A minibinder for a PadR-family transcription regulator

The binder covers a surface formed by helices near both ends of the target chain and a projecting loop, where aromatic side chains and methionines lie among charged groups. The target is a transcription regulator PadR N-terminal domain-containing protein from the Terrabacteria group, possibly one domain of it. Every structure and effect on binding here comes from computation, not experiment.

Target sequence: MIRLLVLWLLDNEPMSGYDIKQMLQTMDAKRWGGVLIGSIYYALKKLEKNGYICVTDMEQAQYRPRVTYSITQKGKKYLRTLIYDSLTEFSLSYPSSLYAGISLCDKLTSDEVYTALESQLKRLDIEYESVMKGWKEKCEAMNNDVAPMVKLVFDNMFAIIRQQQDFIKKVLKCLET

Starting binder, 66 residues: SGLFFFLFMSFEKYKEIMGNLAENEFKLKKLKKKGDDDDDEIIDDLEDEIKFAKRLKRFFKKFMKK

Each step makes swaps in the template, the best binder so far. The swaps come in pairs, so each outcome belongs to the pair.

1. Do aspartate in place of Glu47 and glutamine in place of Arg55 compromise recognition of the target? Result: No, predicted recognition is about the same, and the template stays. The shorter Asp47 loses the salt bridge to target Arg66. Gln55 gives up salt bridges to target Glu13 and Asp19, but still lies against both and hydrogen-bonds to Glu13. These charge pairs appear dispensable.

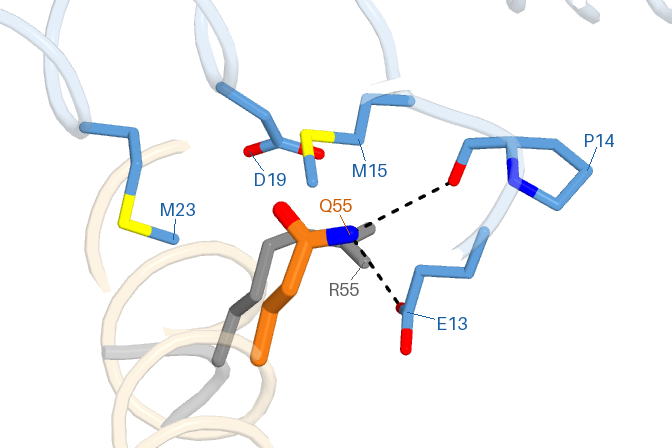
Glutamine in place of Arg55 near target Glu13, Met15 and Asp19, with the old side chain gray, the new one orange and target residues blue. These views use one predicted model apiece and draw its polar contacts as dashes; the text follows the consensus of the predictions, so the two can differ.

2. Does binding rise with isoleucine in place of Phe5 and tryptophan in place of Asp48? Result: No, predicted binding falls, and the template stays. Ile5 leaves target Trp8 for target Leu5 and Met27. Trp48 reaches target Gln22 and Asp19 but cannot replace the aspartate's salt bridges to target Arg64 and Arg66. The whole binder shifts, perhaps to accommodate the bulky ring.

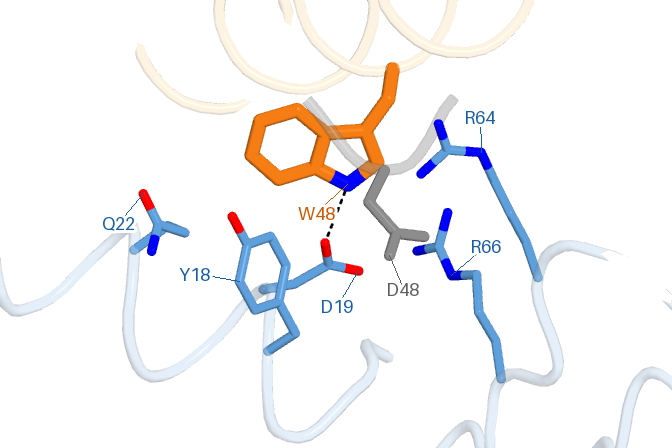
Tryptophan in place of Asp48, with target Tyr18, Gln22, Arg64 and Arg66.

3. True or false: would arginine in place of Leu56 and histidine in place of Phe63 outperform the template? Result: False, the variant is predicted to do far worse and is dropped. In the template, Leu56 rests on target Met23, and Phe63 on target Trp8 and Asn12. The variant cannot be placed reliably, so its contacts are unknown. Putting polar groups at these hydrophobic contacts is a plausible cause.

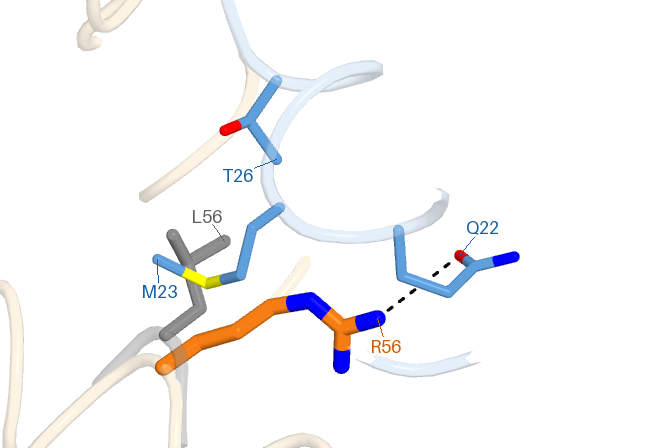
Arginine in place of Leu56, with target Gln22, Met23 and Thr26.

4. What is the call on leucine in place of Asp44 and arginine in place of Met64: keep, cut or indifferent? Result: Indifferent; computed binding is flat, so the template stands. Asp44's hydrogen bonds to the backbone of target Gln62, Tyr63 and Arg64 give way to simple packing on Arg64. Binder Arg64 trades methionine's packing on target Ala141 and Met142 for a hydrogen bond to the Ala141 backbone. A new salt bridge from binder Lys15 to target Glu140 may offset the losses.

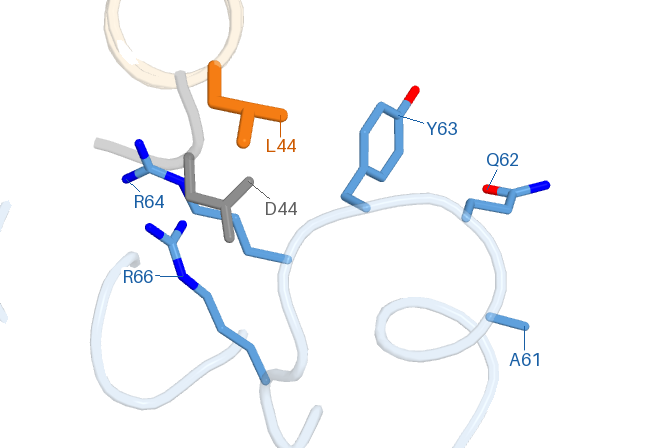
Leucine in place of Asp44, with target Gln62, Tyr63, Arg64 and Arg66.

5. If built, would a binder with asparagine in place of Ser10 and arginine in place of Lys51 beat the template? Result: Most likely yes, by prediction, and it becomes the template. Asn10 keeps serine's backbone hydrogen bond to target Thr26. Arg51 lies against target Arg66, where lysine had no lasting contact. Arginines can stack despite their like charges, but binder Asp44 and Glu47 lose their salt bridges to Arg66, so the contacts do not readily explain the gain.

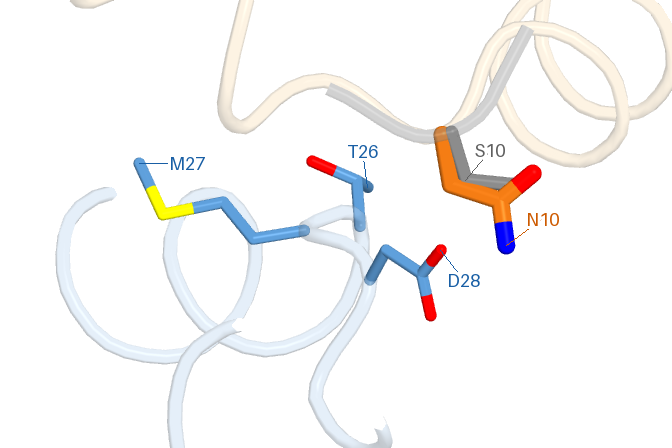
Asparagine in place of Ser10, with target Thr26, Met27 and Asp28.

6. Do glutamate in place of Asp44 and tryptophan in place of Arg58 compromise recognition? Result: Yes, predicted recognition suffers, and both are dropped. Glu44 retains only the Tyr63 link among aspartate's hydrogen bonds to the target backbone. Trp58 touches target Glu13 but cannot form arginine's salt bridge. Since step 4 tolerates leucine at 44, the lost bridge may matter more.

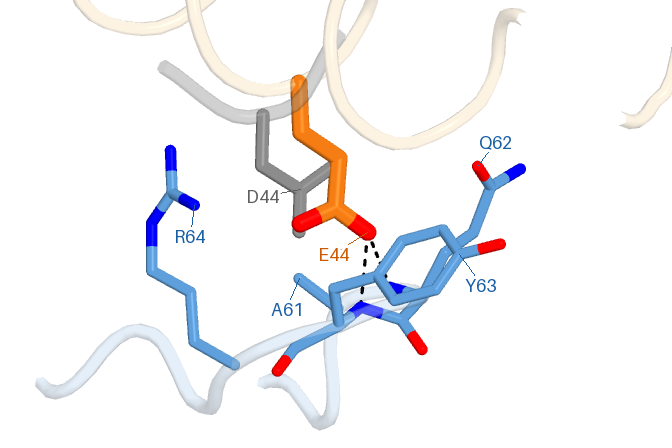
Glutamate in place of Asp44, with target Ala61, Gln62, Tyr63 and Arg64.

7. Does binding rise with glutamate in place of Asp45 and glutamate in place of Arg51? Result: No, computed binding falls, and the template holds. Glu45 loses the salt bridge to target Arg64. Glu51 turns the like-charge contact with target Arg66 into a salt bridge, but also sits near the negative target Asp19. That repulsion and the lost bridge may outweigh the new pairing.

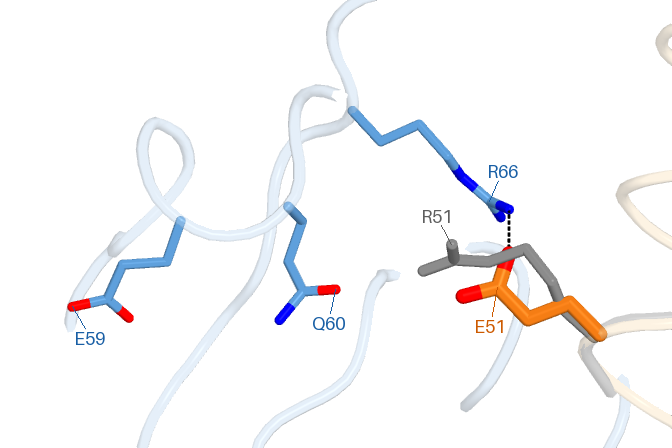
Glutamate in place of Arg51, with target Glu59, Gln60 and Arg66.

8. True or false: would glutamine in place of Phe6 and leucine in place of Arg55 outperform the template? Result: True, according to the prediction, and both carry forward. Gln6 keeps the backbone hydrogen bond to target Lys138 while shedding the ring's packing, including on target Val150. Leu55 forgoes salt bridges to target Glu13 and Asp19 and nestles against those residues, Met15 and Met23. Given the tie with glutamine in step 1, this methionine-lined spot may prefer a hydrophobic side chain.

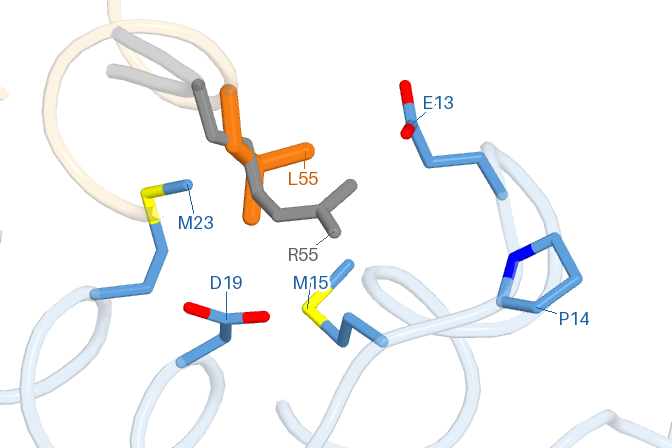
Leucine in place of Arg55, with target Glu13, Met15, Asp19 and Met23.

9. Aspartate in place of Glu12 and tyrosine in place of Phe60: keep, cut or indifferent? Result: Keep; modelled binding improves, giving a new template. Asp12 loses the salt bridge to target Lys133 and exchanges one acidic target neighbour, Glu137, for another, Glu140. Tyr60 only grazes target Ala141, where phenylalanine had no steady contact. The benefit may be indirect: binder Leu7 gains target Val150, and the backbone of binder Phe11 bonds to target Glu137.

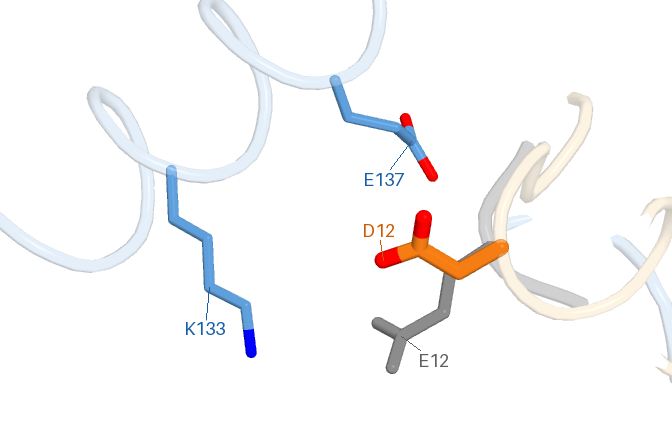
Aspartate in place of Glu12, with target Lys133 and Glu137.

10. Would a binder built with glutamate in place of Phe4 and proline in place of Phe8 beat the template? Result: Probably not; it is predicted to fall far short and is discarded. Phe4 covers target Leu5 and Trp8, while Phe8 sits among target Met1, Met27 and Trp32 and bonds backbone to backbone with target Asp28. Both replacements make only glancing contact, and proline has no backbone NH to donate. Binder Leu7 also loses target Val150 and Val153, suggesting that the hydrophobic cluster loosens.

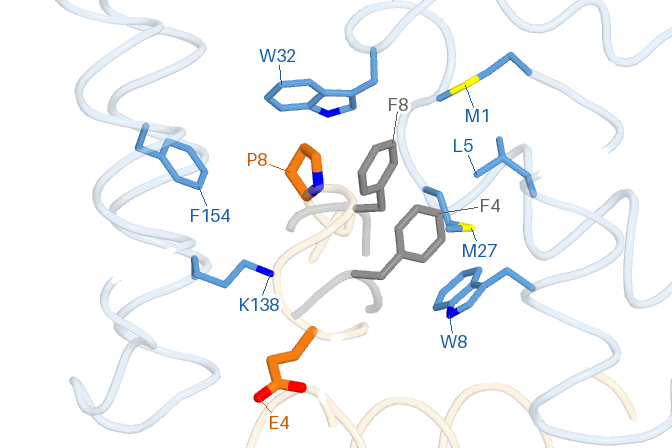
Proline in place of Phe8 and glutamate in place of Phe4, with target Met1, Leu5, Trp8, Met27 and Trp32.

11. Do leucine in place of Met9 and arginine in place of Lys15 compromise recognition? Result: No, predicted recognition hardly changes, and the template remains. Leu9 loses methionine's packing on target Thr26 and Met27 but preserves the backbone hydrogen bond to target Lys138. Arg15 moves the salt bridge from target Glu140 to Glu137, apparently an even exchange.

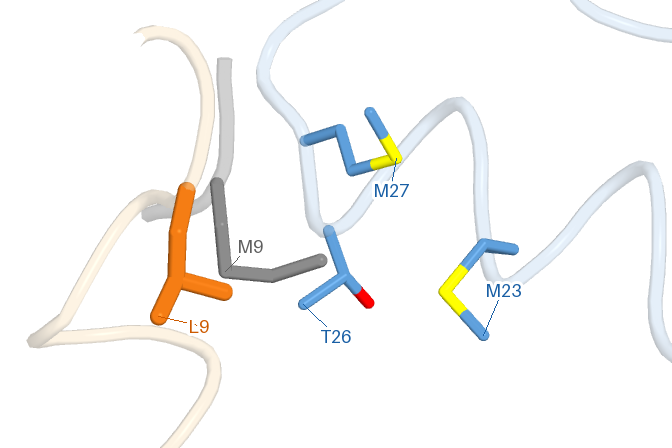
Leucine in place of Met9, with target Met23, Thr26 and Met27.

12. Does binding rise with tyrosine in place of Asp40 and glycine in place of Lys65? Result: No, computed binding stays flat, and neither is adopted. Tyr40 keeps contact with target Gln62 but loses target Tyr63. Position 65 has no lasting contact either way, so both sites seem peripheral.

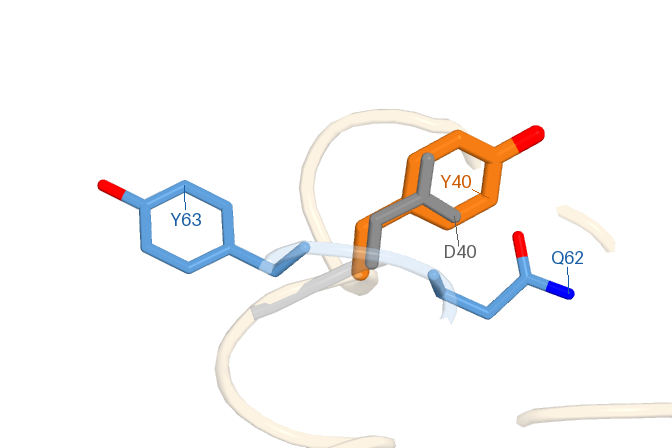
Tyrosine in place of Asp40, with target Gln62 and Tyr63.

13. True or false: would serine in place of Asn10 and lysine in place of Leu55 outperform the template? Result: False, it is expected to underperform and is set aside. Ser10 holds the backbone bond to target Thr26 but loses asparagine's contact with target Asp28. Lys55 keeps leucine's neighbours and adds a salt bridge to target Glu13. That bridge may not repay the cost of a charge beside the methionines, though the return to serine could also be responsible.

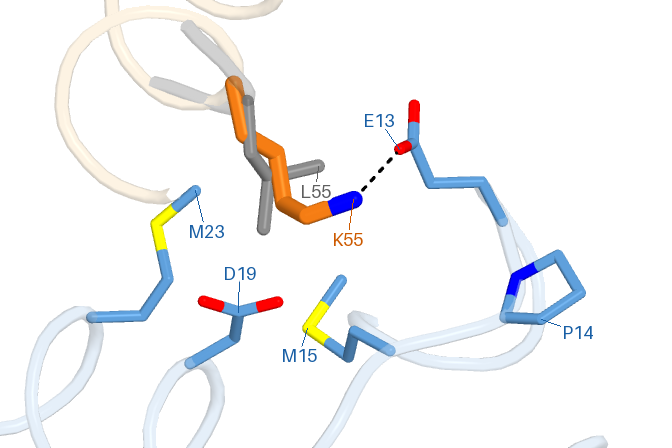
Lysine in place of Leu55, with target Glu13, Met15, Asp19 and Met23.

14. Glutamine in place of Asn10 and tyrosine in place of Phe59: keep, cut or indifferent? Result: Cut; predicted binding worsens sharply, and the template stands. Gln10 adds hydrogen bonds to the backbone of target Thr26 and Met27. Tyr59 bonds to target Glu13 but loses phenylalanine's packing on target Trp8 and Leu9. The hydroxyl may draw the ring out of its hydrophobic seat, or the longer glutamine may disturb nearby binder Phe11, which loses its bond to target Glu137.

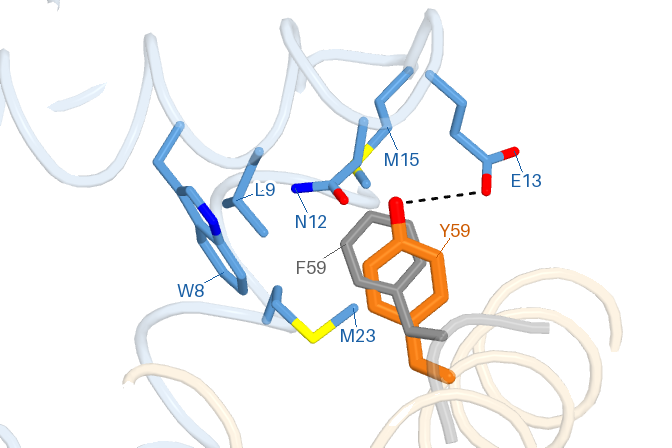
Tyrosine in place of Phe59, with target Trp8, Leu9, Glu13 and Met23.

15. If built, would a binder with lysine in place of Gln6 and lysine in place of Glu49 beat the template? Result: Probably not; the two are predicted to be even, so the template stays. Lys6 preserves the backbone bond to target Lys138 and the contact with target Met142. Position 49 only brushes target Tyr18 with either charge, which may explain the tie.

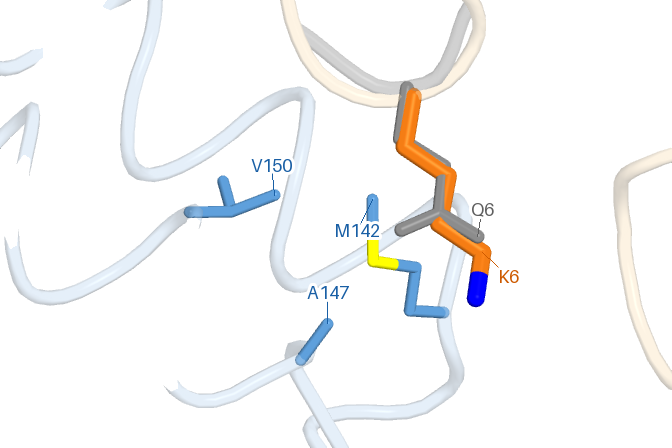
Lysine in place of Gln6, with target Met142, Ala147 and Val150.

The best design comes from step 9 and carries Gln6, Asn10, Asp12, Arg51, Leu55 and Tyr60. Its interface is modelled with confidence, and its predicted binding is far better than the starting binder's.

Final binder: SGLFFQLFMNFDKYKEIMGNLAENEFKLKKLKKKGDDDDDEIIDDLEDEIRFAKLLKRFYKKFMKK

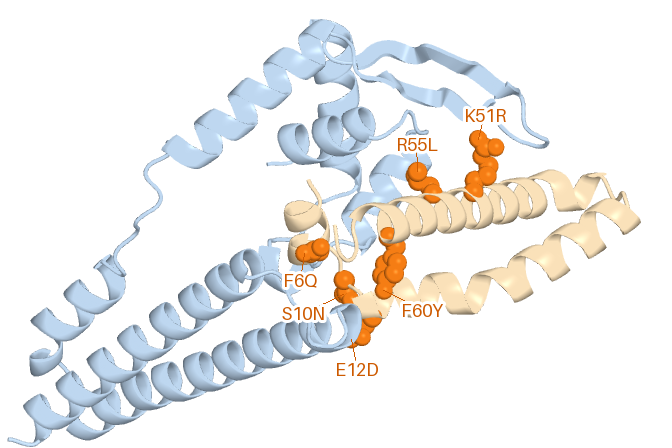
The whole final complex, with the target pale blue, the binder pale orange and side chains that differ from the start as orange spheres.

For this target, the predictions favor two hydrophobic groups on the binder. Phe4, Leu7 and Phe8 cover the target surface around Leu5, Trp8, Met27 and Trp32. Phe52, Leu55, Leu56, Phe59 and Phe63 cover the target surface from Trp8 to Met23. Between them, binder positions 6 to 11 supply backbone hydrogen bonds, with asparagine favored at 10 and a polar side chain acceptable at 6.

Among the binder's charges, the predictions favor keeping Asp45 and Asp48 facing the target's arginines, Arg58 facing target Glu13, and arginine at 51. Positions 40, 49 and 65 appear permissive. With the caution that every swap has a partner, the predictions argue against proline at 8, bulk at 48, and charged or polar groups at 4, 56, 59 and 63, and they prefer leucine to a salt bridge at 55.